User: How can a nanobody grip a largely helical surface that mixes greasy side chains with charges and exposed backbone? The target is aldoketomutase from Povalibacter, possibly just one domain of it.

Target: MHLQYVSFNVPDVERSCDFYIGLLGMSRQGSIDLGNGITETLLGCESAVSAPGAGIILMHDANRDKPYERGNAFSRIIFNVPDIAGMIERLQAAGVRVVKPPTQVESQNLVYALVKDPDGFLVELLESRRR

Starting nanobody: QVQLVESGGGLVQAGDSLRLSCAASGRTSYIFRMGWFRQAPGKERERVASINLFNGRKDYADSVKGRFTISRDNAKRTLYLQMNTLKPEDTAVYYCAARVYGEAGYWGQGTQVTVSS

Modelled complex:
């Protein structure tokens, strides 16, 4: 059993793709028309849908005109990245809101940072340090 | 704001090569993706090639793969499209495009490429 996708609603698919594909480097795996103005955009870290690793689905309702309520129960999405310092520099230069700069967690031998996606969802970047 | 100016278009024979250039000015450090689009008369604008400036990933339309190469001069804010083995169906106005995070995309004025048989 593998976790395939985590899905969330977005008001603007292209704006979300600019962040997840353009800045974070995910791949667009495809799109599904569910009817009644509802679409799914499938993103992964590999271009093939069958590739290992979880992905995200951007849900869009073309008939909705009200903002989504993010709530307080969902925490964040976490990406493991090879160069967190370089990535945070590039994200910040692009205008991404950085909530927490690269911070060492000594007890776990890792570095993490927190940013916001275009809709205010929290995204963690994680770099595991190996000795 | 970002300004894009294309150059290098012209009239050539089938089989010839051309190199298009796009000079970017303004807030260019915020650009995360650049690309080339083309539009023939009476047809919809289509993507030709793009490059992600954060990771270097390049994408090409199937009709130009193996013939066209997108590249960027990192020191100069210039995007290139090397077009080899040109065909009459490549005849179009070629547009440079740039995308800045959080903004609508930017377009150049276009440069005409005409390939005669």
């Amino acid at each position: 059993m593998h976790l395939q996708y985590v899905s969330f609603n977005v008001p603007d698919v292209e704006r979300s793709c600019d962040f997840y594909i353009g800045l974070l480097g995910m791949s667009r795996q495809g799109s599904i028309d569910l009817g009644n103005g509802i679409t799914e955009t499938l993103l992964g870290c590999e271009s093939a849908v069958s590739a290992p690793g979880a992905g995200i689905i951007l849900m869009h309702d073309a008939n909705r005109d009200k903002p989504y309520e993010r709530g307080n129960a969902f925490s964040r999405i976490i990406f493991n990245v090879p160069d967190i310092a370089g990535m945070i520099e590039r994200l910040q230069a692009a205008g991404v809101r950085v909530v927490k700069p690269p911070t060492q967690v000594e007890s776990q031998n890792l570095v993490y940072a927190l940013v916001k996606d275009p809709d205010g969802f929290l995204v963690e970047l994680l770099e595991s340090r190996r000795r | 704001q970002v300004q894009l100016v294309e150059s290098g278009g012209g009239l050539v024979q089938a089989g010839d090569s051309l190199r298009l250039s796009c000079a970017a000015s303004g807030r260019t450090s915020y650009i995360f993706r650049m690309g080339w689009f083309r539009q023939a008369p009476g047809k919809e604008r289509e993507r030709v090639a793009s490059i992600n400036l954060f990771n270097g990933r390049k994408d090409y339309a199937d009709s130009v793969k193996g013939r066209f190469t997108i590249s960027r001069d990192n020191a100069k804010r210039t995007l290139y499209l090397q077009m080899n083995t040109l065909k009459p169906e490549d005849t179009a106005v070629y547009y440079c495009a740039a995308r800045v995070y959080g903004e609508a995309g930017y377009w150049g004025q276009g440069t005409q490429v005409t390939v005669s048989s």

Expert: It has to cover the nonpolar atoms while giving the polar ones partners to replace water. Every structure and binding outcome here is computed, not measured. Numbering runs sequentially along each chain, with no antibody scheme. Substitutions are in the binder, and each mutant is compared with the reference, the best design so far.

User: Tell me if Y101F compromises binding.

Expert: Yes, predicted binding is severely compromised. In CDR3, Y101 rests against the target's D18, F19, L23 and V96, whereas the mutant cannot be placed with confidence. Only a hydroxyl is removed, and it has no evident hydrogen bond, so the contacts don't explain the loss.

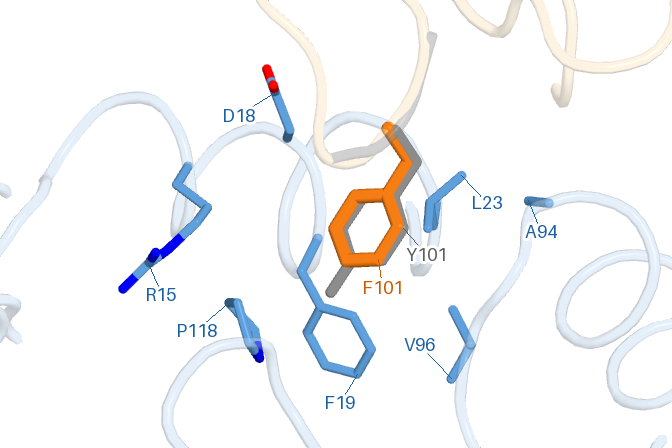
Y101F near target D18, F19, L23 and V96, with the old side chain gray, the new one orange and the target blue. These views use one predicted model apiece and draw its polar contacts as dashes; the text follows the consensus of the predictions, so the two can differ.

User: True or false: Y30A binds less tightly than the reference.

Expert: False; it is predicted to bind more tightly. The CDR1 tyrosine lies against the target's A93, while alanine only grazes A93 and A94. Perhaps the bulky ring hinders seating against this helix. Y30A joins the reference.

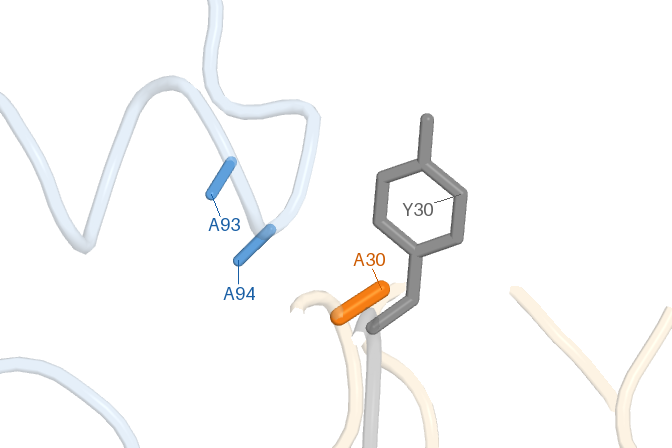
Y30A beside target A93 and A94.

User: Should N55F be considered a gain-of-binding mutant?

Expert: Yes, it gains binding in the prediction. N55, in CDR2, hardly reaches the target's G25, but phenylalanine covers L23, L24 and G25. Burying this nonpolar patch probably supplies the gain, and N55F is carried forward.

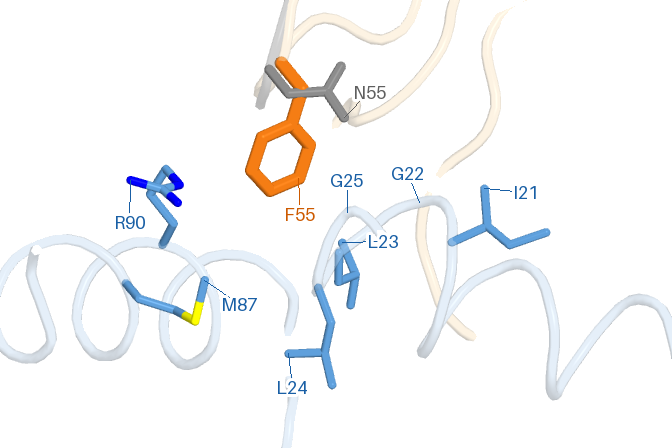
N55F with target L23, L24 and G25.

User: Does F55Y weaken or strengthen the association?

Expert: Neither, as modelled. Tyrosine covers the same patch and adds hydrogen bonds to the backbone of target L23 and L24. These may only repay the cost of stripping water from the hydroxyl. F55 stays.

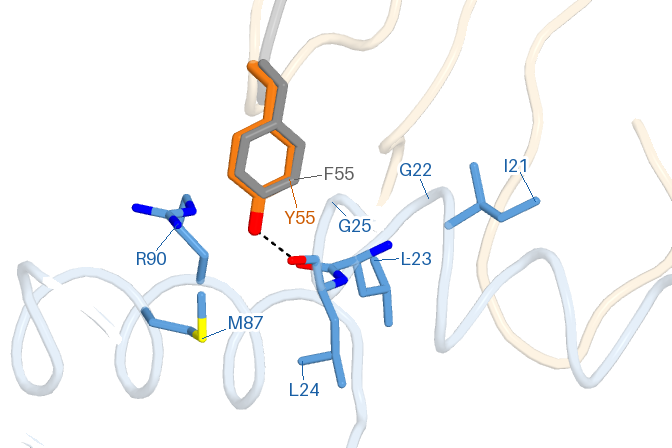
F55Y with target L23, L24 and G25.

User: If we introduce R99Y, should we expect the binder to improve?

Expert: No, expect a decline. R99, in CDR3, forms a salt bridge with the target's D18. Tyrosine makes no lasting contact, and losing the charge pair is the likely cause.

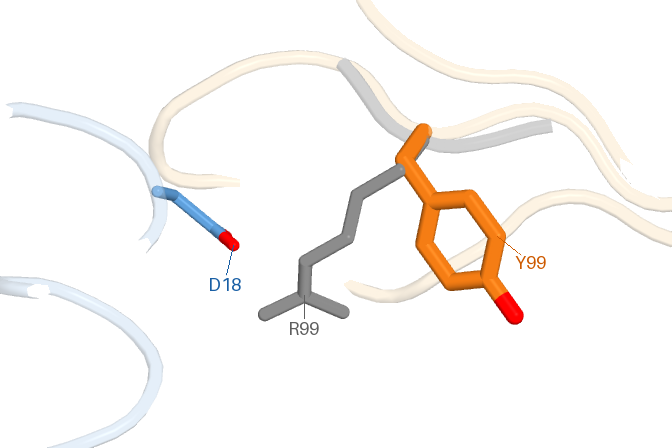
R99Y beside target D18.

User: Tell me if R57K/Y101R compromises binding.

Expert: Yes, predicted binding falls sharply, and no reliable pose emerges. In the reference, CDR2's R57 hydrogen-bonds to the backbone of target G25 and M26, while Y101 sits on F19, L23, A94 and V96. Lysine offers fewer hydrogen-bond donors, and arginine brings charge to a greasy patch, but their effects can't be separated here.

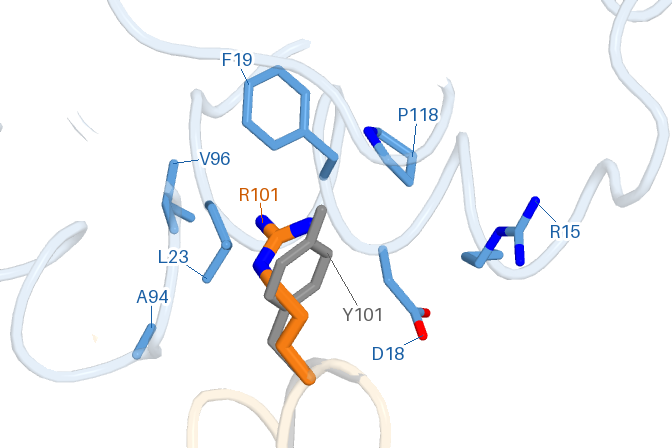
Y101R laid onto the earlier design's pose, near target F19, L23, A94 and V96.

User: True or false: Y101K alone binds less tightly than the reference.

Expert: True, far less tightly by prediction. The ring's contacts with that patch give way to an uncertain pose. Burying a charge could be costly, but neutral phenylalanine also fares badly, which suggests a need for tyrosine's particular shape and polarity.

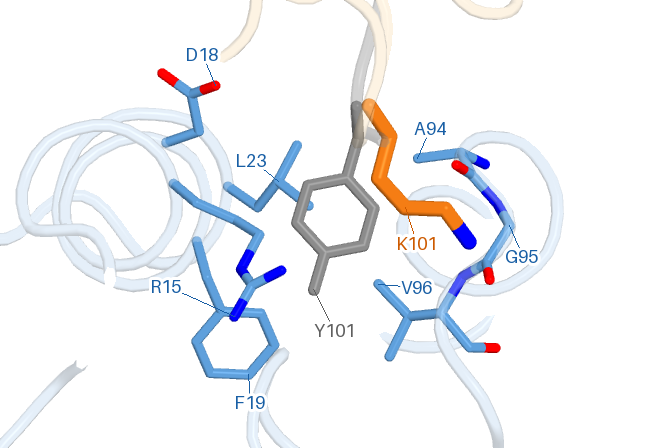
Y101K laid onto the earlier design's pose, near target F19, L23, A94 and V96.

User: Does R99K count as a gain-of-binding mutant?

Expert: No, it is computed to be neutral. Lysine packs less than arginine but keeps the salt bridge to target D18. Taken with R99Y, this suggests that positive charge is what matters. R99 stays.

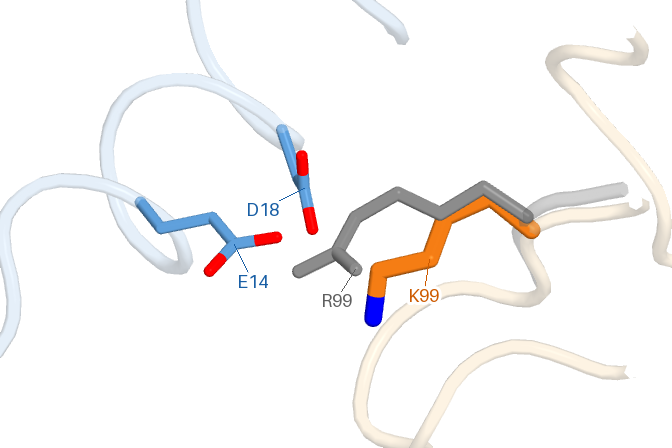
R99K with target E14 and D18.

User: Does F32D weaken or strengthen the association?

Expert: It greatly weakens the predicted association. F32, in CDR1, lies across the target's D18, G22 and L23, and with aspartate the model finds no convincing arrangement. A carboxylate plausibly loses the nonpolar contact and repels D18 as well.

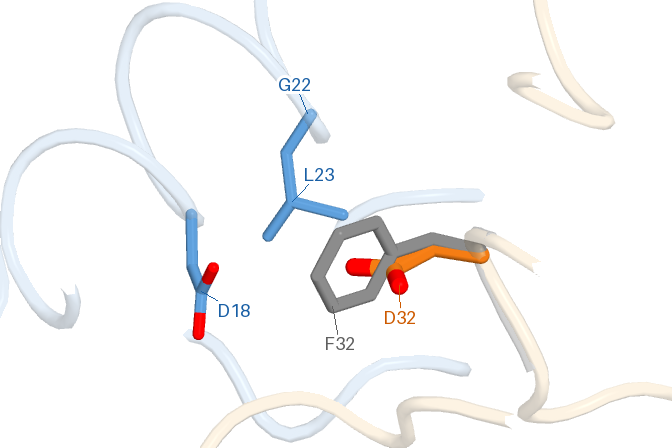
F32D laid onto the earlier design's pose, near target D18, G22 and L23.

User: Should we expect an improvement from R57S/Y101S?

Expert: No, expect a steep decline, with no dependable pose. Serine is probably too short to replace either R57's bonds to the target backbone or Y101's cover of the greasy patch. Since changing Y101 alone can be this damaging, the pair says little about R57.

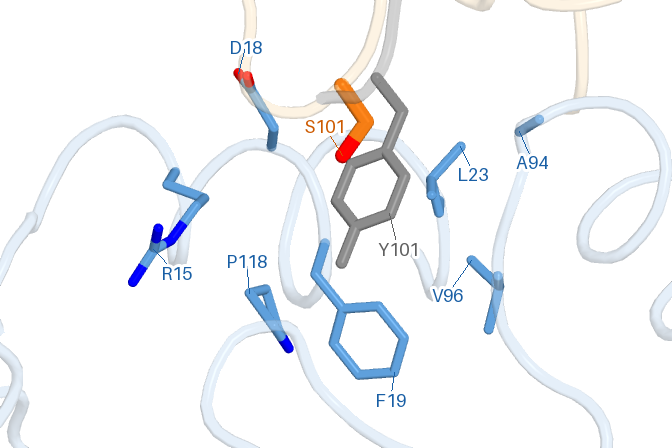
Y101S near target F19, L23, A94 and V96.

User: Tell me if R33P compromises binding.

Expert: Yes, badly, according to the model. In the reference, CDR1's R33 makes another salt bridge to target D18, while proline has no stable contact. Proline also restricts the backbone and might displace the neighboring F32, so charge may be only part of the reason.

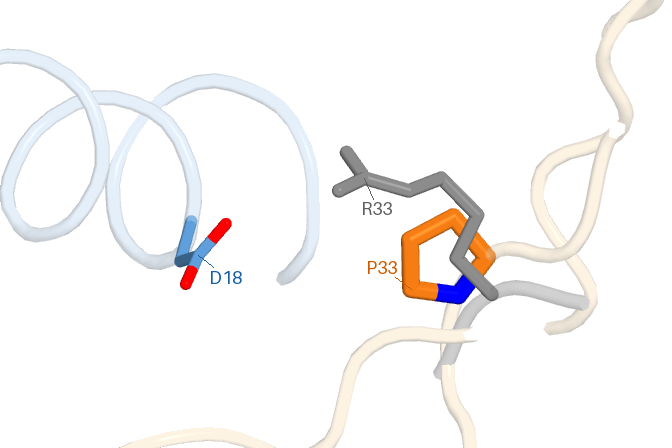
R33P near target D18.

User: True or false: F32I binds less tightly than the reference.

Expert: False; predicted binding is roughly equal. Isoleucine keeps contact with target D18 and G22 but loses L23. Meanwhile, the binder's S29 meets target A93 and hydrogen-bonds to its backbone, and binder A30 settles against A94, which may compensate. F32 is retained.

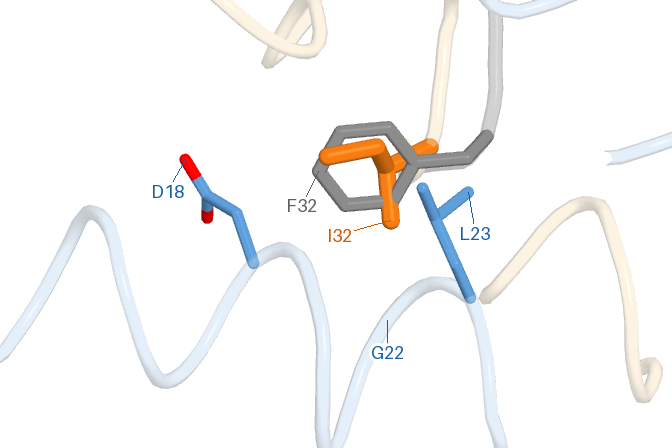
F32I with target D18, G22 and L23.

User: Should F32L/R57G be considered a gain-of-binding mutant?

Expert: No, it is predicted to lose binding. Leucine keeps all three of F32's target partners, and the same new S29 and A30 contacts appear. However, glycine gives up R57's backbone bonds, and the binder's N52 loses its hydrogen bond to the backbone of target G22. That points toward a loosened CDR2, though neither substitution is tested alone.

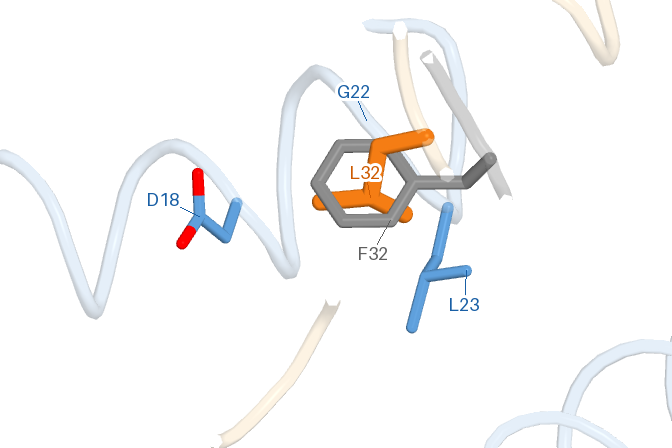
F32L with target D18, G22 and L23.

User: Does F32W/F54L weaken or strengthen the association?

Expert: It weakens it drastically in the prediction, leaving no trustworthy pose. In the reference, F32 and CDR2's F54 both touch the target's L23, and F54 also leans on R90. Tryptophan may crowd the site, leucine may underfill it, or both.

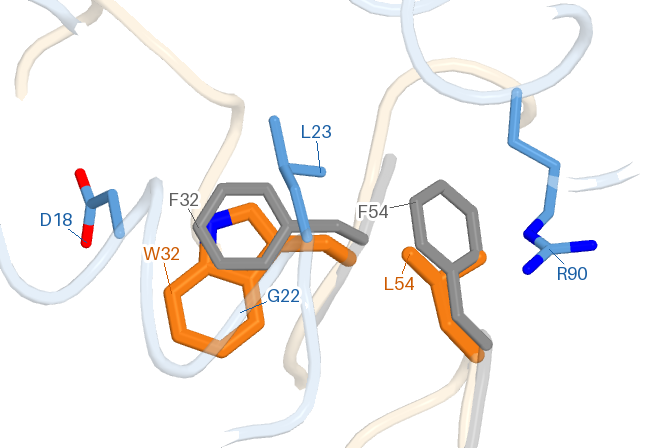
F32W/F54L with target D18, G22, L23 and R90.

User: If we introduce K58T/G105D, should we expect the binder to improve?

Expert: Yes, improvement is expected, and both substitutions are kept. Neither position 58 in CDR2 nor 105 in CDR3 makes sustained contact with the target, before or after, so their contacts don't explain it. Loop shape or the more negative overall charge could matter, and neither substitution can take the credit alone.

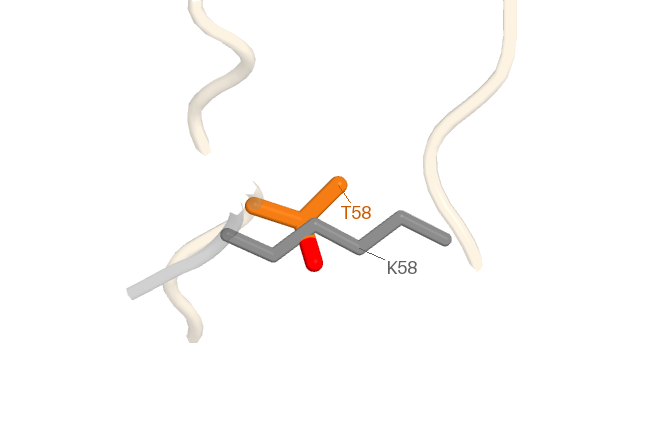
K58T, with no target residue close enough to be drawn.

User: Which design is best overall?

Expert: Y30A/N55F/K58T/G105D is predicted to bind far better than the start, with moderate confidence in its interface. Its R99 forms salt bridges with both E14 and D18 of the target.

Final nanobody: QVQLVESGGGLVQAGDSLRLSCAASGRTSAIFRMGWFRQAPGKERERVASINLFFGRTDYADSVKGRFTISRDNAKRTLYLQMNTLKPEDTAVYYCAARVYGEADYWGQGTQVTVSS

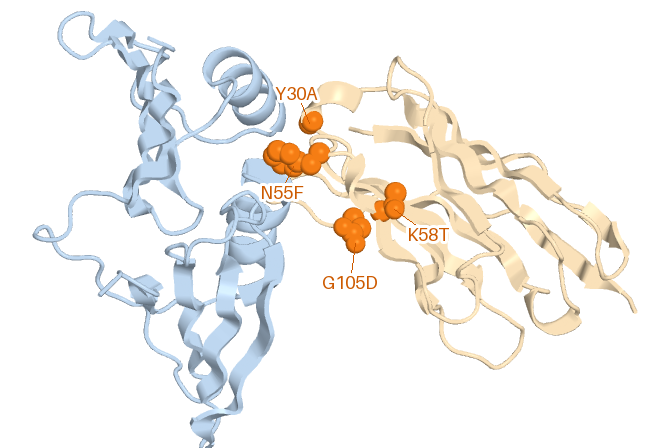
The final complex, with the target pale blue, the binder pale orange and side chains that differ from the start as orange spheres.

User: What does this target want from a binder?

Expert: The predictions favor a cluster of rings around the target's L23, from binder positions 32, 54, 55 and 101. Tyrosine is the only residue tried that works at 101. Position 55 takes phenylalanine or tyrosine, 32 takes phenylalanine or isoleucine, and F54 is worth keeping, though it is never changed alone.

Around that cluster, they favor arginine or lysine at 99 facing the target's D18, arginine retained at 33, and N52 and R57 bonding to the target backbone at G22, G25 and M26. Alanine is preferred to tyrosine at 30, and T58 with D105 helps as a pair. Avoid replacing Y101, putting an acid at 32 or proline at 33, or removing the positive charge at 99.